# Minibinder mutations against a glycosyl hydrolase 97 domain protein

The target is a bacterial protein containing a glycosyl hydrolase 97 C-terminal oligomerisation domain: MLYEGVRGMESSGLKRRARHETILPFARYLAGPTDYTTMIFTDRRRDSTWAHQIACLATFHSPILTIAAHPQSVLDNPALDVIKSIKAVWDETIVLPESKIGELSIFARRSGQMWIVAVMSAGPVRTIRVPLAFLGEGDYKATLVHDVADNPAAVKVENTTLDHRGSLEVQLQSGGGFVGRFVK

The starting design is a 67-residue minibinder: DDDDNRIYLVYVKDDDDDDDDEYYFLVLPAPSYVKNEDDFLRRLRRRFRRRFRRLRNFTISIYRIEL

Computed backbone of the complex, before any changes:
């Protein structure tokens, strides 16, 4: 029986939330993908950042994708436009080989002509490189949601143009994350 | 299409006398799950009743919203 998804997700909960969220995408839920609650912006995010939590929303595949953030906090988030783009189900999923279970989750997902890359980290501050070879030909408008140094409860949004031949250098804060939305 | 991007607010109020806790959830269903909205809402309500069954008194309200 699947109570409250993974027990503790909705309560005080996961002492090592960032680590758990870098394991679950690879292990599947014990009773299926239902009832996992994503995107927690309050102190219950524990050792994860806001960018990590937005990436969590984009990483889990659920026909009833559930967000625990207060609606006003979503409306006030600088990444609102990206958050609104995240789908409950996706047409294609690629797990980038740089991923390491329990440490770093990098998923690229496609819905129609839109790609989203979601990065979750359970480690210390680090810089990673995300190759863009999963993109199709041509220029993409990229909206990038970054961690903010020294503030786990904030994101910074960057808009730029990229193509499949490039890569992104992403600085992750402790328990951090990153989301990139790519549209033609 | 707006029907393919439905969002539901689930509001749960714990009616405990000393501490009226409130819970907010946004639910983004797959389009196939909302073809019969009445059936979906019934299933969604049942799911949240099960999730909060440890509470003595609570209410669940579900609203379709736009962000």
């Amino acid at each position: 029986m699947l109570y409250e998804g993974v027990r503790g997700m909705e309560s005080s909960g996961l002492k090592r939330r960032a680590r758990h969220e870098t394991i679950l995408p690879f292990a599947r839920y014990l009773a299926g993908p239902t009832d996992y609650t994503t995107m927690i912006f309050t102190d219950r995010r524990r050792d994860s950042t806001w960018a990590h939590q937005i990436a969590c929303l984009a990483t889990f595949h659920s026909p009833i994708l559930t967000i625990a953030a207060h609606p006003q906090s979503v409306l006030d988030n600088p990444a609102l436009d990206v958050i609104k783009s995240i789908k409950a189900v996706w047409d294609e999923t690629i797990v980038l080989p740089e991923s390491k279970i329990g440490e770093l989750s990098i998923f690229a997902r496609r819905s129609g002509q839109m790609w989203i890359v979601a990065v979750m980290s359970a480690g210390p501050v680090r810089t990673i490189r995300v190759p863009l070879a999963f993109l199709g030909e041509g220029d993409y408008k990229a909206t990038l949601v970054h961690d903010v140094a020294d503030n786990p409860a904030a994101v910074k949004v960057e808009n730029t143009t990229l193509d499949h031949r490039g890569s992104l250098e992403v600085q992750l804060q402790s328990g951090g994350g990153f989301v990139g939305r790519f549209v033609k | 299409d707006d029907d393919d991007n439905r969002i539901y607010l689930v509001y749960v109020k714990d009616d405990d006398d000393d501490d009226d806790d409130e819970y907010y959830f946004l639910v983004l269903p797959a389009p196939s799950y909302v073809k019969n909205e009445d059936d979906f809402l019934r299933r969604l309500r049942r799911r949240f009743r099960r999730r909060f069954r440890r509470l003595r008194n609570f209410t669940i309200s579900i609203y379709r919203i736009e962000l």

The site centres on target strand I64–A68, flanked by P63 and H70, beside a largely nonpolar helical surface that includes P71, V74, L75, L80 and K84. The binder's second strand pairs with the target strand through backbone hydrogen bonds, and its C-terminal residue rests against the helices. All structures and binding effects here are computed rather than measured, and may be mistaken.

1. R47→L + L67→I. Binder R47, in the second helix, packs against target I64, while the terminal L67 contacts target L75 and K84. Predicted affinity goes down. L47 only grazes target D35 and I64, whereas the new isoleucine keeps the leucine's contacts and adds target L80. Poorer packing at 47 could be responsible, but the mutations are not tested separately.

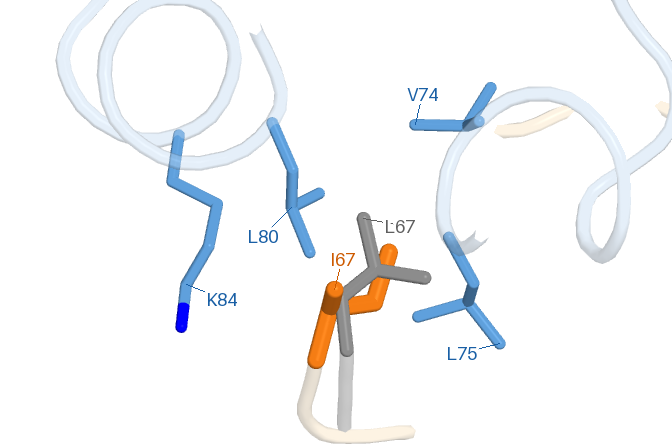
Binder L67→I, with the old side chain gray, the new one orange, and target V74, L75, L80 and K84 blue. Throughout, dashed lines are the polar contacts of just the one model drawn; the text follows the consensus of the predictions, so the two can differ.

2. L67→A. The binder's leucine lies against target L75 and K84 and makes a backbone hydrogen bond with the latter. The computed verdict is reduced binding. No reliable pose emerges, suggesting that a methyl group is too small to hold the chain end against this patch.

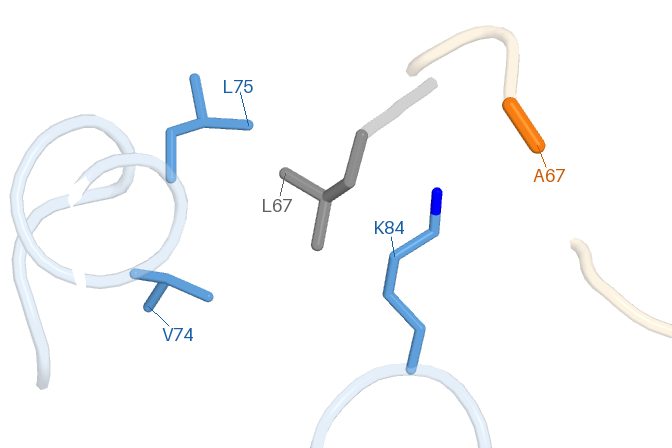
Binder L67→A, laid onto the earlier design's pose, near target V74, L75 and K84.

3. R51→H. This arginine in the binder's second helix forms a salt bridge with target E10 and a hydrogen bond with T37. Predicted binding is essentially unchanged, and the mutation is not kept. Histidine makes no lasting contact, and binder F25 loses target T37. The arginine's polar links apparently add little, perhaps because water competes for them.

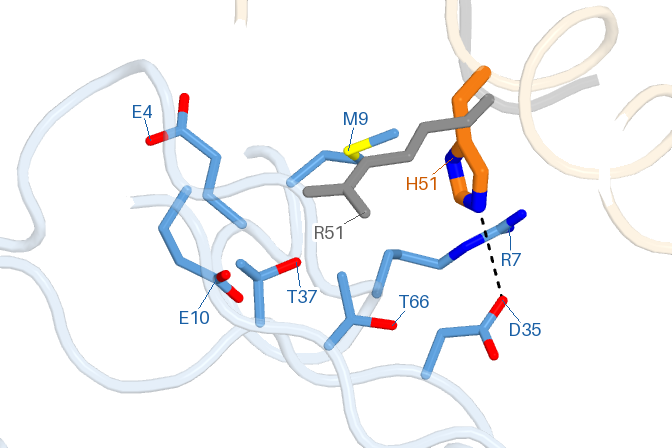
Binder R51→H with target E10, T37 and their neighbours.

4. Y24→R + F40→N. Binder Y24, on the pairing strand, packs against target H70 and P71; F40, in the second helix, just brushes target I64. This mutant seems, in the model, to bind less strongly than the best design so far. R24 keeps the packing and hydrogen-bonds to the backbone of target A68 and A69, but N40 makes no steady contact, and the pose shifts. Losing either aromatic ring could be the cause, and F40 may also support the binder's own fold.

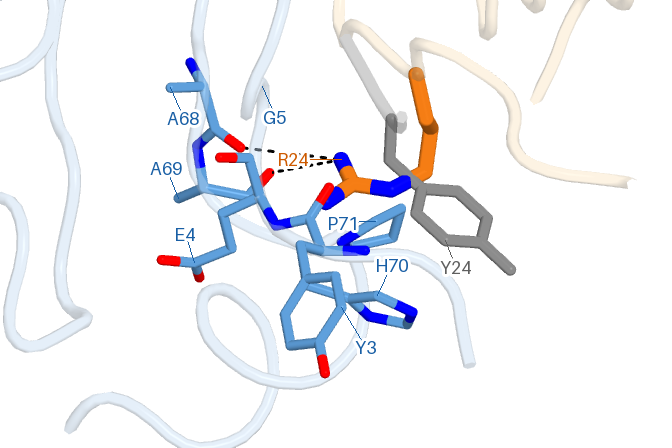
Binder Y24→R near target A68, A69, H70 and P71.

5. R54→F. The arginine sits in a binder loop and has no stable contact with the target. The predicted effect on binding is neutral, so the mutation is dropped. Phenylalanine finds no partner either, which probably leaves its hydrophobic ring with nothing to contribute.

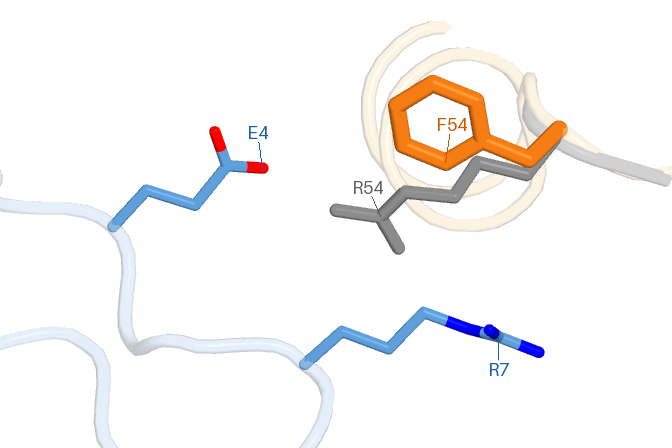
Binder R54→F with target E4 and R7.

6. R54→H. The same unengaged loop arginine is replaced. Predicted affinity goes up, and this becomes the best design so far. Histidine also has no steady target contact, while binder A30 loses target V89 and binder R51 loses its salt bridge to target E10. The contacts do not explain the gain, and simply removing the charge seems insufficient, since phenylalanine does that too.

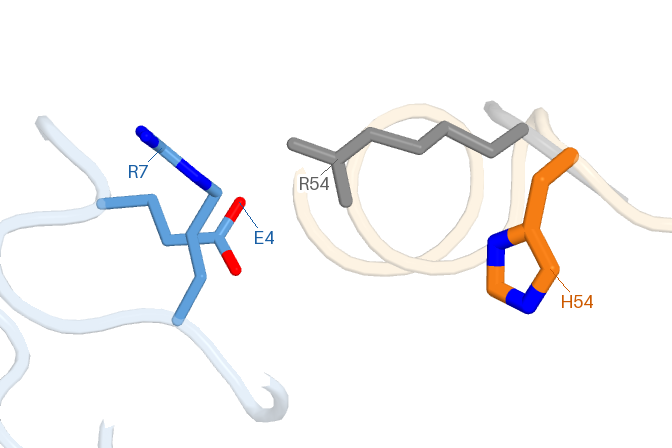
Binder R54→H with target E4 and R7.

7. F25→P + L26→Y. On the binder's pairing strand, F25 covers target T66 and A68. L26 hydrogen-bonds backbone to backbone with target I67 and packs against I67, P71 and V74. The computed verdict is greatly reduced binding, and no dependable pose is found. Proline lacks an amide hydrogen and tends to distort strands, while tyrosine may be too bulky for the leucine's space. Either could disrupt the pairing.

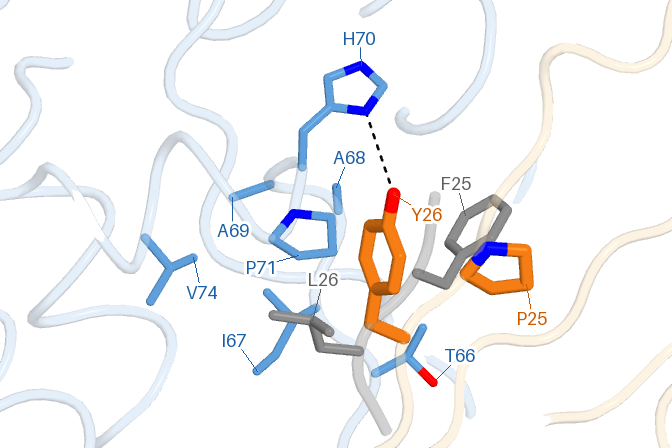
Binder F25→P + L26→Y along target T66–P71 and V74.

8. A30→G. Just past the pairing strand, binder A30 both packs against target P63 and shares a backbone hydrogen bond with it. Binding is predicted to be impaired. Glycine keeps the bond but loses the packing; binder V27 also leaves target I64, though F25 gains target E10. The missing methyl group and a looser backbone are plausible causes.

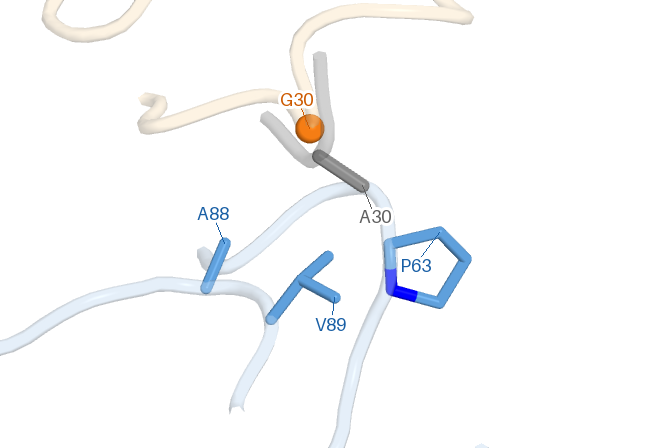
Binder A30→G beside target P63, A88 and V89.

9. L9→N. Binder L9 reaches from the first strand to target P71. The mutant is expected to bind less strongly than the best design so far. Asparagine hardly reaches the proline, although binder I65 now contacts it. A polar amide is probably a poor cover for that nonpolar ring.

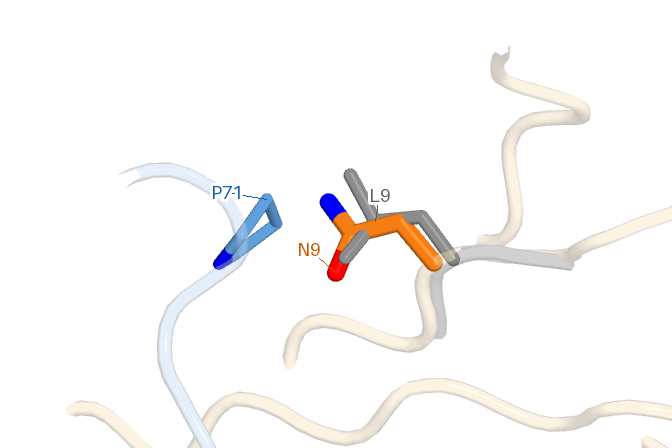
Binder L9→N beside target P71.

10. D3→T + L26→V. Binder D3, in the N-terminal loop, has no steady contact; L26 pairs with target I67 and packs against I67, P71 and V74. The prediction is favorable, and both mutations are carried forward. T3 remains unengaged. V26 keeps the backbone bond and the packing on target I67 and P71 but gives up V74, and binder V27 loses target I64. Valine's preference for strands may help, though this mutant cannot separate that from the change at 3.

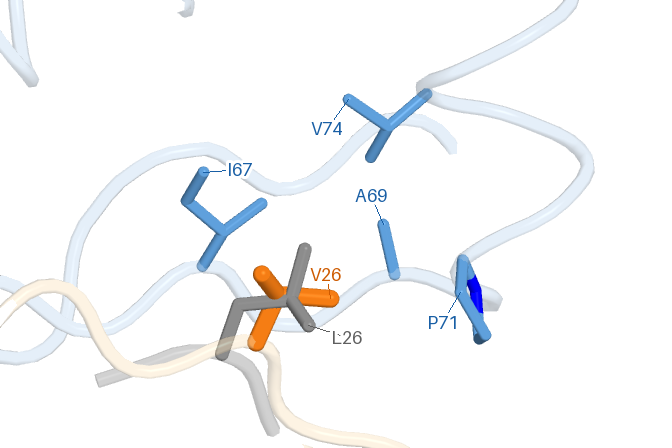
Binder L26→V with target I67, A69, P71 and V74.

11. P29→L + L67→I. Binder P29 ends the pairing strand, lightly touching target P63, I64 and A88; L67 rests on target L75 and K84. Predicted affinity falls sharply, and the model finds no trustworthy pose. Isoleucine at 67 still docks in mutant 1, so losing the proline's backbone constraint is a plausible cause, but it is never tested alone.

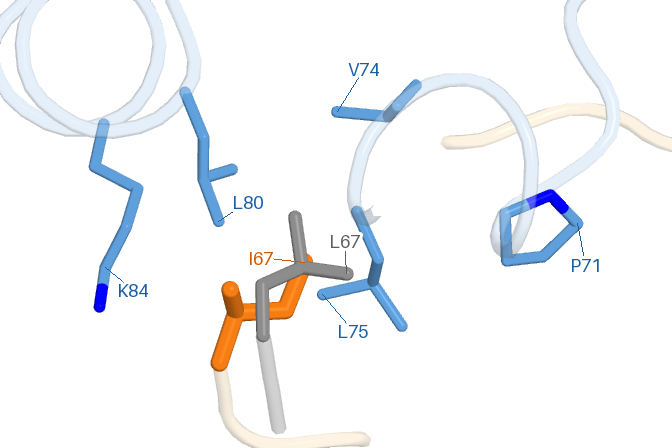
Binder L67→I with target P71, V74, L75, L80 and K84.

12. V26→T + L28→M. Binder V26 packs against target I67 and P71, and L28 against target L65, both also making strand-pairing hydrogen bonds. The computed verdict is much weaker binding. The backbone bonds survive, and M28 contacts target L65 and I67. T26 trades its packing for a hydrogen bond to the backbone of target A69, and binder Y24 loses target P71. A hydroxyl may be costly in this nonpolar spot, although two residues change at once.

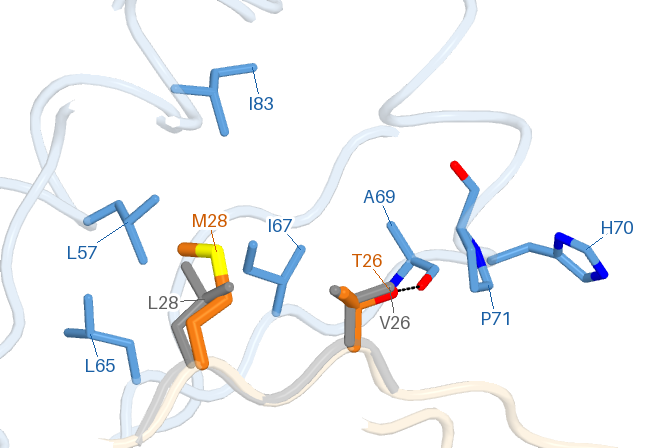
Binder V26→T + L28→M near target L57, L65, I67, A69 and P71.

13. Y24→W. The binder's tyrosine lies against target H70 and P71, and its backbone now hydrogen-bonds to that of target A69. Modelled binding is impaired. Tryptophan keeps all these contacts, so they offer no explanation; its larger ring may simply fit less comfortably.

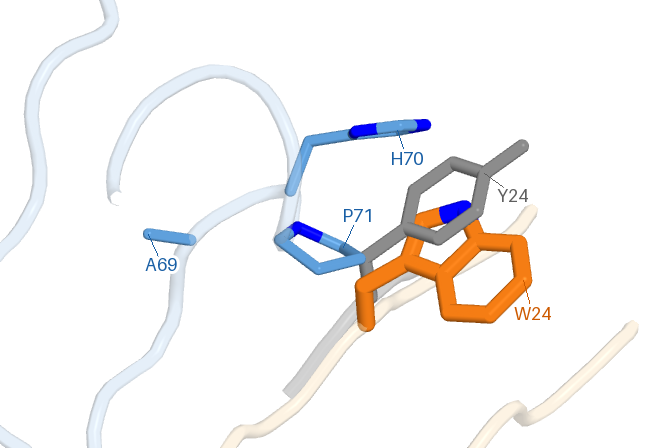
Binder Y24→W against target A69, H70 and P71.

14. L28→M. Binder L28 pairs with the backbone of target L65 and packs against that residue. The mutant is predicted to bind more strongly than the best design so far, and replaces it. Methionine keeps both interactions, and binder L67 gains target L80. The flexible, unbranched side chain may settle more easily against the target. This result also points to threonine as the liability in mutant 12, alone or together with methionine.

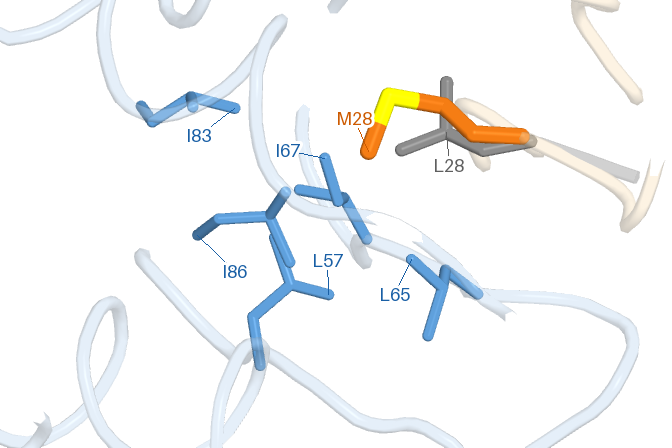
Binder L28→M among target L57, L65, I67, I83 and I86.

15. V26→L. Binder V26 pairs with target I67 and packs against I67 and P71. The predicted effect on binding is unfavorable. Leucine reaches target V74 again, and binder N5, V27 and M28 gain target K87, I64 and L57 respectively. Extra contacts thus do not guarantee a better prediction. Valine may suit the strand's geometry better, which supports a role for it in mutant 10.

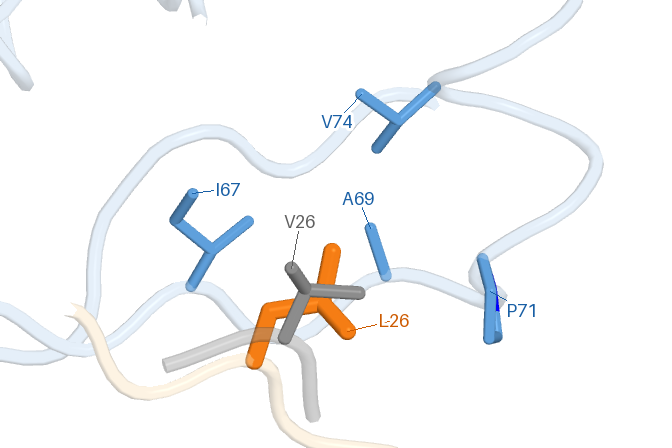
Binder V26→L with target I67, A69, P71 and V74.

The best design overall is mutant 14, carrying D3→T + L26→V + L28→M + R54→H. It has a confidently modelled interface and is predicted to bind far better than the start: DDTDNRIYLVYVKDDDDDDDDEYYFVVMPAPSYVKNEDDFLRRLRRRFRRRFRHLRNFTISIYRIEL

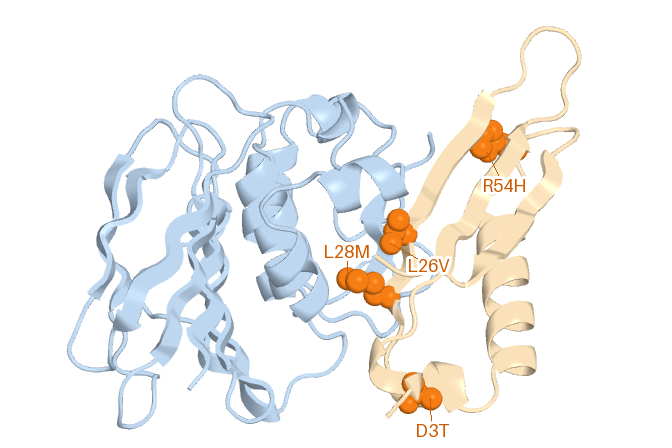
The final complex, with the target pale blue, the binder pale orange and side chains that differ from the start as orange spheres.

Against this target, the predictions favor a binder strand whose backbone pairs with target A69, I67, L65 and P63, through binder positions 24, 26, 28 and 30. Tyrosine is preferred at 24, against target H70 and P71; compact, nonpolar valine at 26; flexible methionine at 28; and alanine rather than glycine at 30. Binder F25 covers target T66 and A68, and Y33 covers P63 and I64. Leucine at binder positions 9 and 67 supplies hydrophobic packing on target P71 and on the L75, L80 and K84 patch, respectively.

Binder R51's polar contacts appear dispensable, and histidine is favored at 54 for reasons the contacts do not reveal. The predictions argue against polar residues at 9 and 26, larger ones at 24 and 26, and trimming 30 or 67. Introducing proline at 25 and removing it from 29 also look risky, although each is tested only alongside another mutation.